# Mutations at the interface of a nanobody and a CDGSH domain protein

The target is a bacterial iron-binding zinc finger CDGSH type domain-containing protein.

Target sequence: MVVFTRYTPYLAVDVSDCRDAEGRPMAMQPVTALCRCGQSAAKPYCDGTHNRTGFTGEKGRPRLRDRVRDIVGREITIHDNRGLCAHDESCVRGLPAVFRNGRTPWIDPDGASPEQIMATIDKCPSGALAYTFRGKRGPEPDRPPAIRITRNGPYRLEGGIRLVDDQGSKPQSGEHCTLCRCGRARNKPFCDGSHDEAPFES

Starting nanobody, numbered sequentially rather than by an antibody scheme: EVQLQASGGGLVQPGGSLRLSCAASGIILSDYLTSWYRQAPGKQREVVATILEEGLKVYQDSVEGRFTISRDMAKNTVYLQMNSLKPEDTAVYFCNALDLRYSYRHYWGQGTQVTVSS

Co-folded model of the target and the binder:
Amino acid sequence: MVVFTRYTPYLAVDVSDCRDAEGRPMAMQPVTALCRCGQSAAKPYCDGTHNRTGFTGEKGRPRLRDRVRDIVGREITIHDNRGLCAHDESCVRGLPAVFRNGRTPWIDPDGASPEQIMATIDKCPSGALAYTFRGKRGPEPDRPPAIRITRNGPYRLEGGIRLVDDQGSKPQSGEHCTLCRCGRARNKPFCDGSHDEAPFES
Amino acid sequence: EVQLQASGGGLVQPGGSLRLSCAASGIILSDYLTSWYRQAPGKQREVVATILEEGLKVYQDSVEGRFTISRDMAKNTVYLQMNSLKPEDTAVYFCNALDLRYSYRHYWGQGTQVTVSS
């Protein structure tokens, strides 16, 4: 599980498979403190900088609502939560006929085959996108618990790692989510792409 | 000098109860993440219960509903109430304090033996 309050780093409890941005195994203890303020000198580990800089894990004024919107197509319904989007861009680059950056509405659920839409959504690391096809919600991957670090980006959680916090944070997916590592997200703990606006690791 | 003193271990029958205590000196426990660990013979040390400085409590799945971590601020002491004990709970139990704010240093208490046998 990953445990935290508004004033603490992320505490990885009983998570042994954590990998850095190069895919290398990290040293993990039964309780491991991971940087969330973006300013640790020992990244990805916490070094106390969050306390010295007055970091708080409170939500700011959200860029986009943390709320699911259903986009009903002829054959498939897309469930879109903009507040959870980590700006991975796999959807916009992978299927621009459906995920139309800069357009309104930005999703055309009829812009490609259901099979193409499902394959593209399955690549979403944050769980911001989901789907219902023929009355059934798309399946979650069956993966072992793991934390994957992205360079200048979020923690990617996989394998059903439970979040336990003091604010009742709930991801859309129970299997995967992306957690803010830069300290600037407005819908903490969830990544909102703020890491793209300024590098925090270099 | 930081010192943690664990006590309250013993021999009990299955279904019995024990209360472990960890008294601290040299630190104020409310400023620390405090945990109980256990180590069974031939096994690695594992975390069984943790209380954050803000009071949030988390438990290993195998002990949830049976064990309760708590602290007494006046006595600077952390407790582990262990109910419905099973033979698989037999281990040496250790208290730990982790500094989340400055050093990221673990402070360990001496172990106390818990034995659950019929």
């Amino acid at each position: 599980m990953v445990v935290f309050t508004r004033y603490t780093p992320y505490l990885a409890v009983d998570v042994s498979d954590c990998r850095d941005a190069e895919g290398r195994p990290m040293a993990m203890q039964p309780v491991t403190a991971l940087c969330r303020c973006g300013q640790s000198a020992a990244k990805p580990y916490c070094d106390g900088t969050h306390n010295r800089t007055g970091f708080t894990g409170e939500k700011g004024r959200p860029r986009l609502r943390d709320r699911v919107r259903d986009i009903v197509g002829r054959e498939i319904t897309i469930h879109d939560n903009r507040g959870l989007c980590a700006h991975d861009e796999s959807c916009v680059r992978g299927l621009p006929a459906v995920f139309r950056n800069g357009r309104t509405p930005w999703i055309d659920p009829d812009g490609a085959s259901p099979e193409q839409i499902m394959a593209t959504i399955d690549k979403c690391p944050s769980g911001a996108l989901a789907y219902t096809f023929r009355g059934k919600r798309g399946p979650e991957p069956d993966r072992p618990p793991a934390i994957r670090i992205t360079r200048n980006g979020p923690y990617r959680l996989e394998g059903g790692i439970r979040l336990v916090d003091d604010q009742g944070s709930k991801p859309q997916s129970g299997e995967h989510c992306t957690l803010c590592r830069c300290g600037r997200a407005r819908n903490k703990p969830f990544c909102d792409g703020s890491h793209d606006e300024a590098p925090f690791e270099s | 000098e930081v010192q943690l003193q664990a006590s309250g271990g013993g021999l009990v029958q299955p279904g019995g109860s024990l209360r472990l205590s960890c008294a601290a000196s040299g630190i104020i426990l409310s400023d620390y993440l405090t945990s109980w660990y256990r180590q069974a013979p031939g096994k690695q040390r594992e975390v069984v219960a943790t209380i954050l400085e803000e009071g949030l409590k988390v438990y290993q799945d195998s002990v949830e509903g049976r064990f309760t971590i708590s602290r007494d601020m006046a006595k600077n002491t952390v407790y582990l109430q262990m109910n419905s004990l099973k033979p698989e709970d037999t281990a040496v139990y250790f208290c730990n304090a982790l500094d989340l704010r400055y050093s990221y240093r673990h402070y360990w208490g001496q172990g106390t033996q818990v034995t659950v046998s019929s």

All structures and binding effects described here are predictions drawn from modelled interfaces, not measurements.

## The CDR2 and CDR3 contacts

With Leu52Ser and Tyr102Pro in place, the binder is predicted to fall far short of the starting design, which serves as the current lead. In the lead, Leu52 of CDR2 rests against the target's Val3 and Leu11, while Tyr102 of CDR3 only grazes target Asp47 and Asn51. The variant cannot be placed reliably on the target, so its contacts are unknown. Serine gives up hydrophobic surface and proline constrains the backbone, and either could account for the loss.

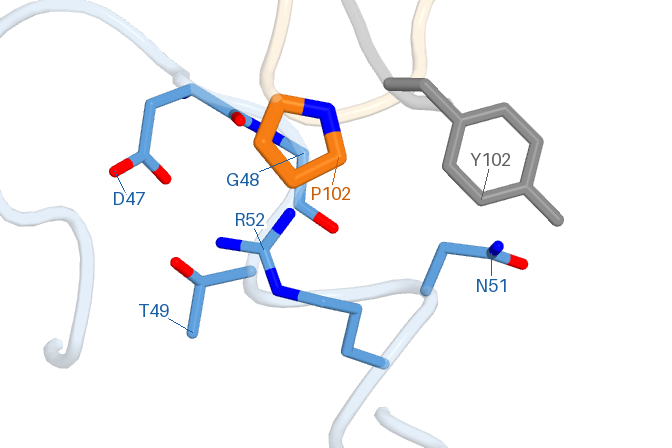
Tyr102Pro near target Asp47, Asn51 and Arg52, with the variant laid onto the earlier design's pose, the old side chain in gray, the new one in orange and target residues in blue. Dashes in these pictures mark polar contacts in a single prediction; only those that persist from model to model count as bonds in the text.

Next to the current lead, the Leu100Arg variant is predicted to bind the target far worse. Leu100 in CDR3 makes a nonpolar contact with target Leu11, and no dependable binding mode emerges once it becomes arginine. A long, charged side chain is probably a poor partner for this hydrophobic spot.

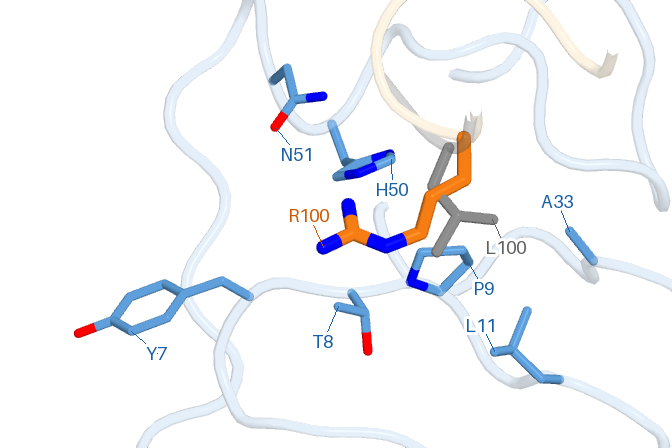
Leu100Arg, with target residues including Thr8, Pro9, Leu11 and His50.

If Glu54Tyr and Arg101Met are tested together, they are expected to come out behind the current lead. Glu54 in CDR2 hydrogen-bonds to target Thr5, and Arg101 in CDR3 lies against target Asn51. Both mutations replace a charged side chain with a more hydrophobic one beside a polar partner, but the resulting complex is too uncertain to show which is at fault.

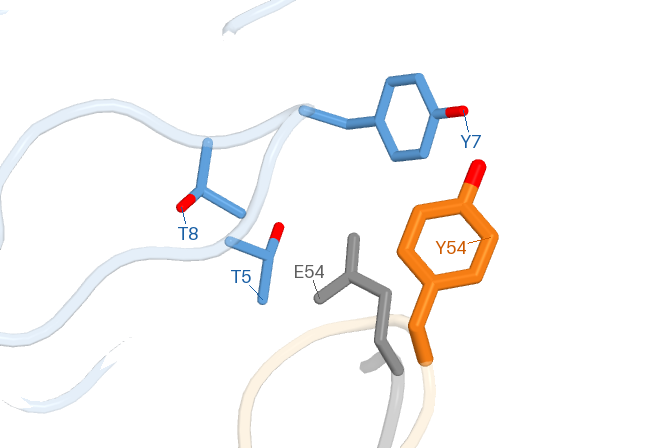
Glu54Tyr beside target Thr5, Tyr7 and Thr8.

The Glu54Asp variant is computed to bind the target less strongly than the current lead. Aspartate keeps the charge of glutamate but is shorter by a methylene group, so a negative charge alone appears insufficient here. The shorter side chain may reach target Thr5 less well, although there is no trustworthy structure of the variant to confirm this.

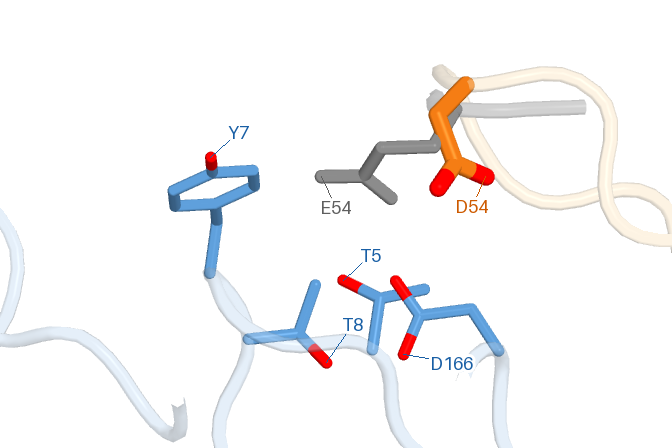
Glu54Asp among target Thr5, Tyr7, Thr8 and Asp166.

With Leu100Pro and Tyr104His installed in CDR3, the nanobody is expected to prove an inferior binder to the current lead. Before mutation, Leu100 meets target Leu11, and the ring of Tyr104 spreads over target Ala33, Cys46, Asp47 and Gly48. The new contacts are unresolved. Proline shortens the nonpolar reach and may distort the loop, while histidine offers a smaller, polar ring, and their effects cannot be separated.

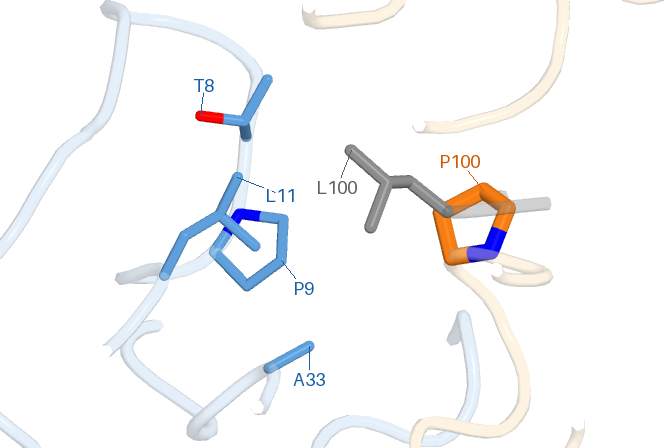
Leu100Pro facing target Thr8, Pro9, Leu11 and Ala33.

As for Val58Gln with Tyr104Ser, the prediction is looser binding than that of the current lead. Val58 in CDR2 sits on a hydrophobic patch formed by the target's strand residues Met1, Val3 and Val164. Glutamine would bring a polar amide to that patch, and serine at binder position 104 would offer little surface to the target loop around Asp47. Both are plausible costs, though the variant's orientation on the target remains unclear.

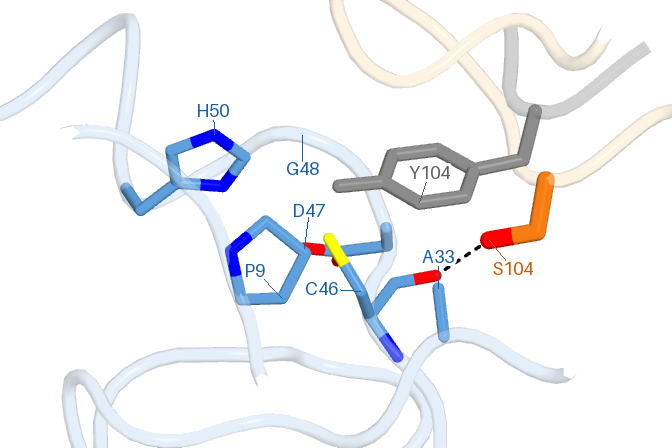
Tyr104Ser, with target residues including Ala33, Cys46, Asp47 and Gly48.

With Lys57Thr and Arg101Lys in place, the binder is predicted to outperform the current lead, and both mutations are carried forward. Position 57 in CDR2 makes no lasting contact with the target as either lysine or threonine. Lys101 preserves the positive charge of arginine and its contact with target Asn51. Elsewhere, the binder's framework residue Glu64 gains a salt bridge to target Arg162. This may reflect a small change in how the nanobody sits, but neither mutation can be credited individually.

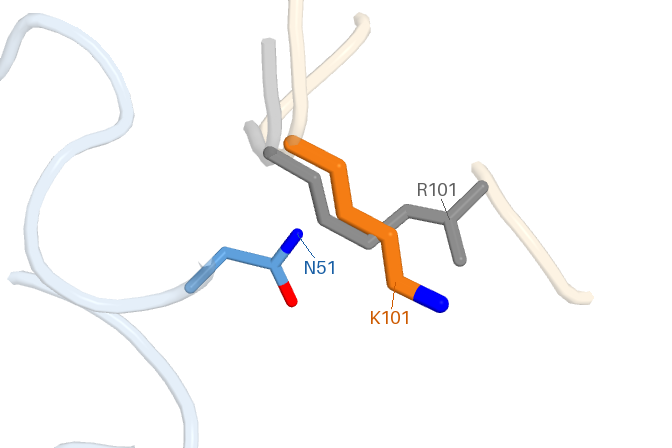
Arg101Lys next to target Asn51.

## CDR3 from its base to its tip

Relative to the current lead, the Leu98Ile variant is predicted to bind worse. Leu98, at the base of CDR3, has no persistent partner on the target. Isoleucine reaches target Val31, but the salt bridge between binder Glu64 and target Arg162 disappears. Branching close to the backbone may shift the binder enough to trade that charge pair for a small nonpolar contact.

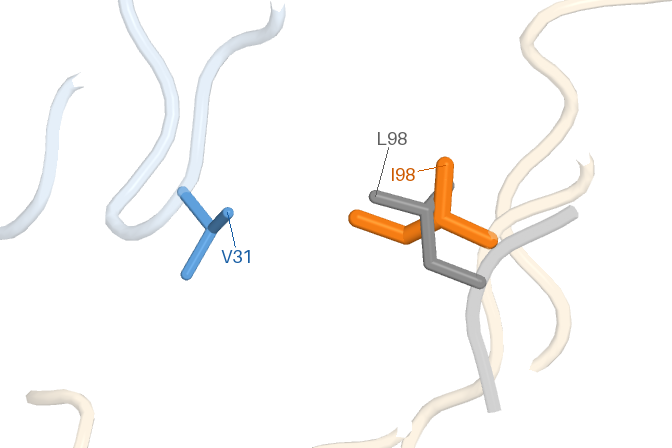
Leu98Ile next to target Val31.

If Leu98Phe is tested, it is expected to come out level with the current lead. The aromatic ring extends to target Ala33, which leucine does not consistently reach. The position seems to have room for a larger hydrophobic group, but the added contact brings no evident benefit, and Leu98 is retained.

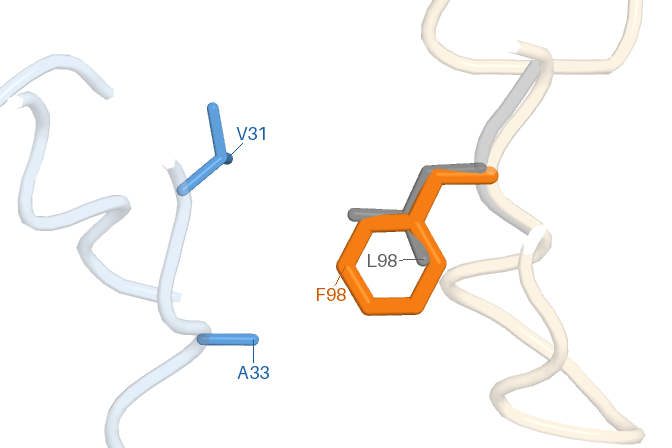
Leu98Phe with target Val31 and Ala33.

When the Lys101Ser variant is assessed, its computed binding is far weaker than that of the current lead. Lys101 leans on target Asn51, whereas the serine variant finds no convincing position on the target. Since arginine and lysine both support this contact, length, positive charge or both probably matter. The earlier setback with methionine would fit a role for charge, although that variant also carries a second mutation.

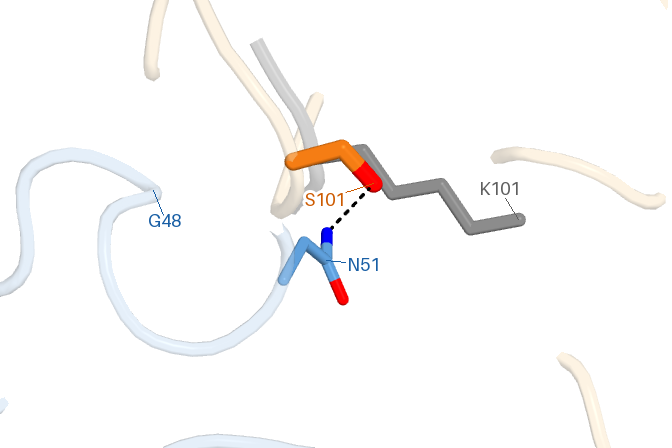
Lys101Ser near target Gly48 and Asn51.

## The target surfaces around Thr5 and Asp47

With Leu56Ala and Tyr104Arg installed, the nanobody is predicted to be a much poorer binder than the current lead. In the lead, Leu56 of CDR2 spans target Thr5, Val164 and Asp165, while Tyr104 covers target Cys46, Asp47 and Gly48 and hydrogen-bonds to the Gly48 backbone. Alanine removes most of the spanning side chain. Arginine could in principle pair with target Asp47, but the variant yields no reliable complex in which to see this, and either mutation may be responsible.

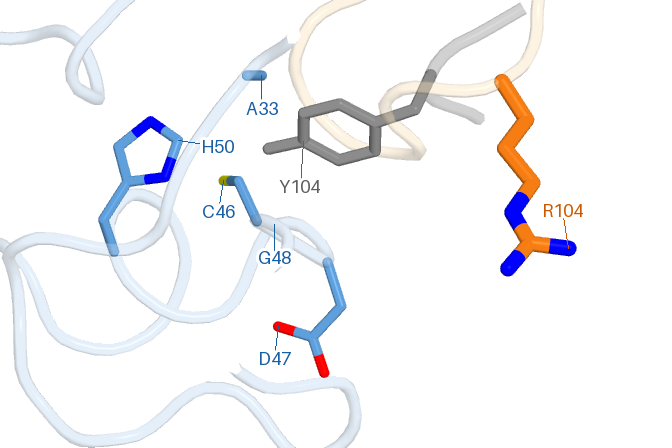
Tyr104Arg, with the variant laid onto the earlier design's pose, near target Cys46, Asp47, Gly48 and His50.

For Glu54Leu, the prediction is tighter binding than that of the current lead, and the mutation is carried forward. Glutamate hydrogen-bonds to target Thr5 and also touches target Tyr7. Leucine gives up the hydrogen bond, stays against both residues and additionally reaches target Asp166. In this setting, aliphatic packing beside the tyrosine ring seems to compensate for the lost polar interaction, and removing a negative charge near Asp166 may also help.

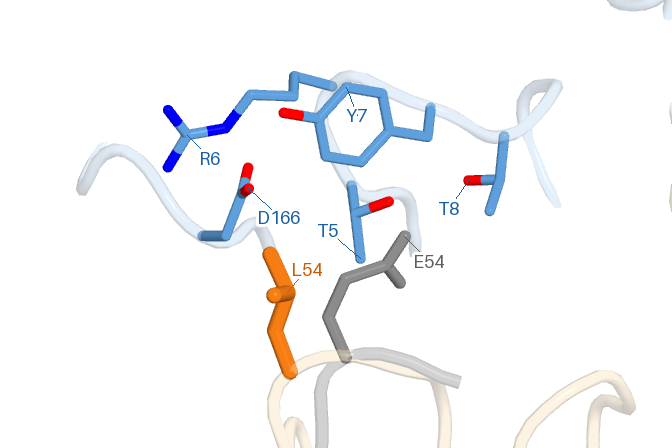
Glu54Leu, with target residues including Thr5, Tyr7 and Asp166.

With Val58Ala and Tyr104Leu in place, the binder is predicted to outperform the current lead by a wide margin, and it becomes the new lead. Ala58 keeps target Met1 and Val3 but lets go of Val164. Tyr104, which in the preceding lead covers target Cys46 to Gly48 and hydrogen-bonds to His50, gives way to a leucine that touches only Asp47.

Both mutated sites thus lose contacts, while the interface rearranges elsewhere. Binder Val47 moves from target Val31 to Val13, and binder Tyr59 gains a backbone hydrogen bond to target Arg162. Smaller side chains that remain nonpolar may let the nanobody settle more favorably, which would fit the poorer results of variants bearing polar replacements at these positions. The share due to each mutation is unknown.

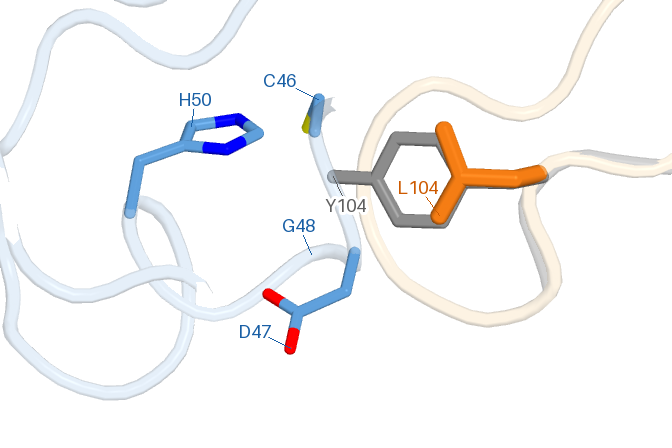
Tyr104Leu against target Cys46, Asp47, Gly48 and His50.

## The target strands and their adjoining loops

Compared with the current lead, the variant combining Leu56Tyr and Leu100Pro is predicted to bind far worse. Leu56 still spans target Thr5, Val164 and Asp165, and Leu100 now contacts target Thr8 and Leu11 while making a backbone hydrogen bond to target His50. The variant has no well-defined bound arrangement. Tyrosine may be too bulky for its site, and proline, which lacks an amide hydrogen and restricts the backbone, may disturb both packing and hydrogen bonding in CDR3.

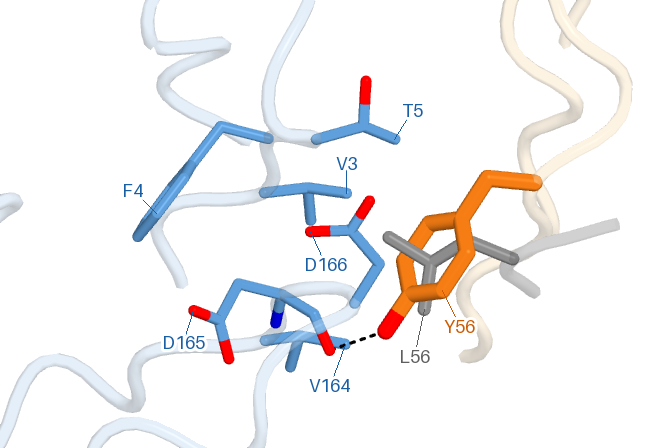
Leu56Tyr, with target residues including Thr5, Val164 and Asp165.

If His106Tyr is tested, its predicted binding should be about level with that of the current lead. His106 in CDR3 merely brushes target Val31, whereas tyrosine lies against target Gln29 and Val31 and hydrogen-bonds to the Val31 backbone. The contacts do not explain why this closer fit brings no advantage. His106 is retained.

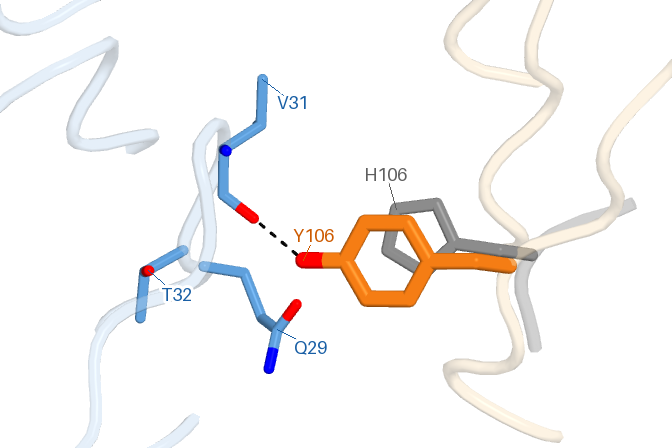
His106Tyr beside target Gln29, Val31 and Thr32.

The variant carrying Leu33Tyr and Leu56Met is computed to bind much less strongly than the current lead. In CDR1, Tyr33 keeps the leucine's contact with target Leu11 and adds Val31, while Met56 keeps target Thr5, Val164 and Asp165 and adds Asp166. However, binder Leu52 parts from target Leu11, and binder Glu53 loses both its hydrogen bond to target Thr5 and its contact with Thr8. One or both of the longer side chains may therefore gain local contacts by displacing the neighboring part of CDR2.

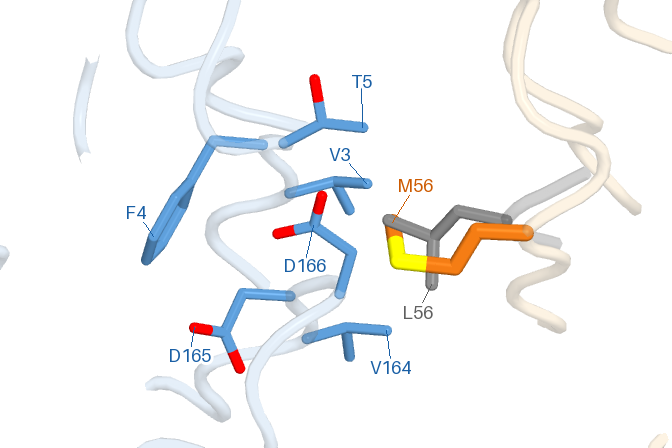
Leu56Met, with target residues including Thr5, Val164, Asp165 and Asp166.

With Leu54Glu and Ser103Thr installed, the nanobody is expected to prove roughly equivalent to the current lead, and neither mutation is kept. Leu54 touches target Tyr7 and Asp166 in the lead, and the restored glutamate touches Thr5 and Tyr7. Position 103 in CDR3 has no regular target partner in either form. Binder Leu52 loses target Val3, and binder Glu53 loses its hydrogen bond to target Thr5 and its contact with Tyr7, so the contacts do not account for the even result. The advantage of Leu54 may depend on the surrounding sequence, or Thr103 may offset its removal.

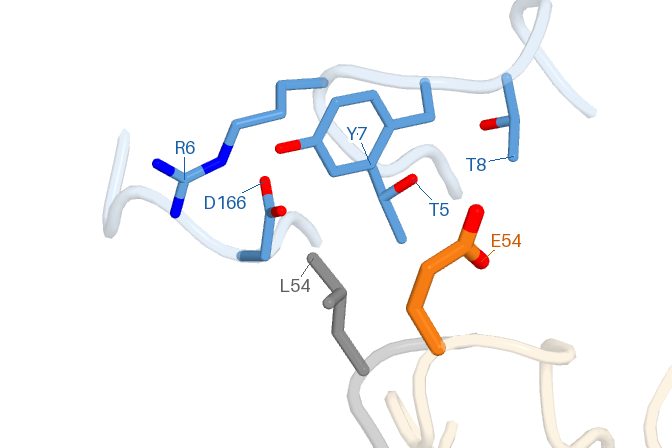
Leu54Glu, with target residues including Thr5, Tyr7 and Asp166.

## The interface as a whole

The best design overall carries Glu54Leu, Lys57Thr, Val58Ala, Arg101Lys and Tyr104Leu. It is predicted to bind far better than the starting nanobody, with moderate confidence in the modelled interface.

Final sequence: EVQLQASGGGLVQPGGSLRLSCAASGIILSDYLTSWYRQAPGKQREVVATILELGLTAYQDSVEGRFTISRDMAKNTVYLQMNSLKPEDTAVYFCNALDLKYSLRHYWGQGTQVTVSS

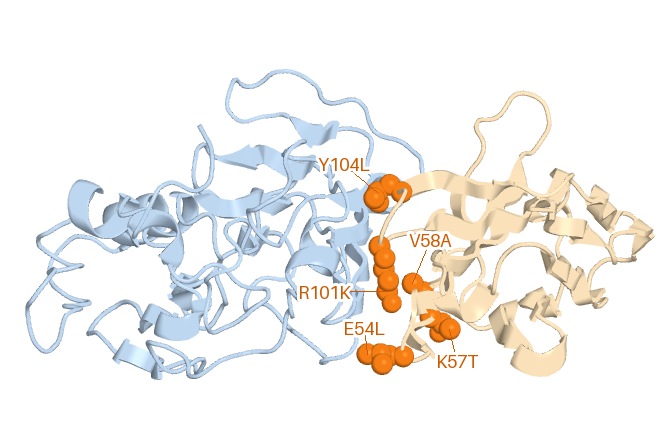
The whole final complex, with the target in pale blue, the binder in pale orange and the side chains that differ from the start as orange spheres.

The predictions favor a binder that meets this target with aliphatic side chains of moderate size. Binder Leu33, Leu52 and Leu100 gather around target Leu11, binder Leu56 spans target Thr5, Val164 and Asp165, and the framework's Tyr37 and Val47 cover target Pro30. Alanine at binder position 58 and leucine at 104 are favored as a pair. Leucine suits position 54, although glutamate can do as well in one background. Polar contacts complete the interface: a long, basic side chain at binder position 101 meets target Asn51, binder Glu53 hydrogen-bonds to target Thr5, and binder Tyr59, Asp61 and Glu64 engage target Arg162 through a backbone hydrogen bond and salt bridges.

The clearest things to avoid in the binder, on the evidence of single mutations, are arginine at 100, serine at 101, aspartate at 54 and isoleucine at 98. Paired mutations argue less directly against proline at 100 or 102, polar residues at 52, 58 and 104, tyrosine at 33, and replacement of Leu56. Extra contacts from positions 98 and 106 bring no predicted gain, so the predictions favor preserving the joint fit of CDR2, CDR3 and the framework over enlarging individual side chains.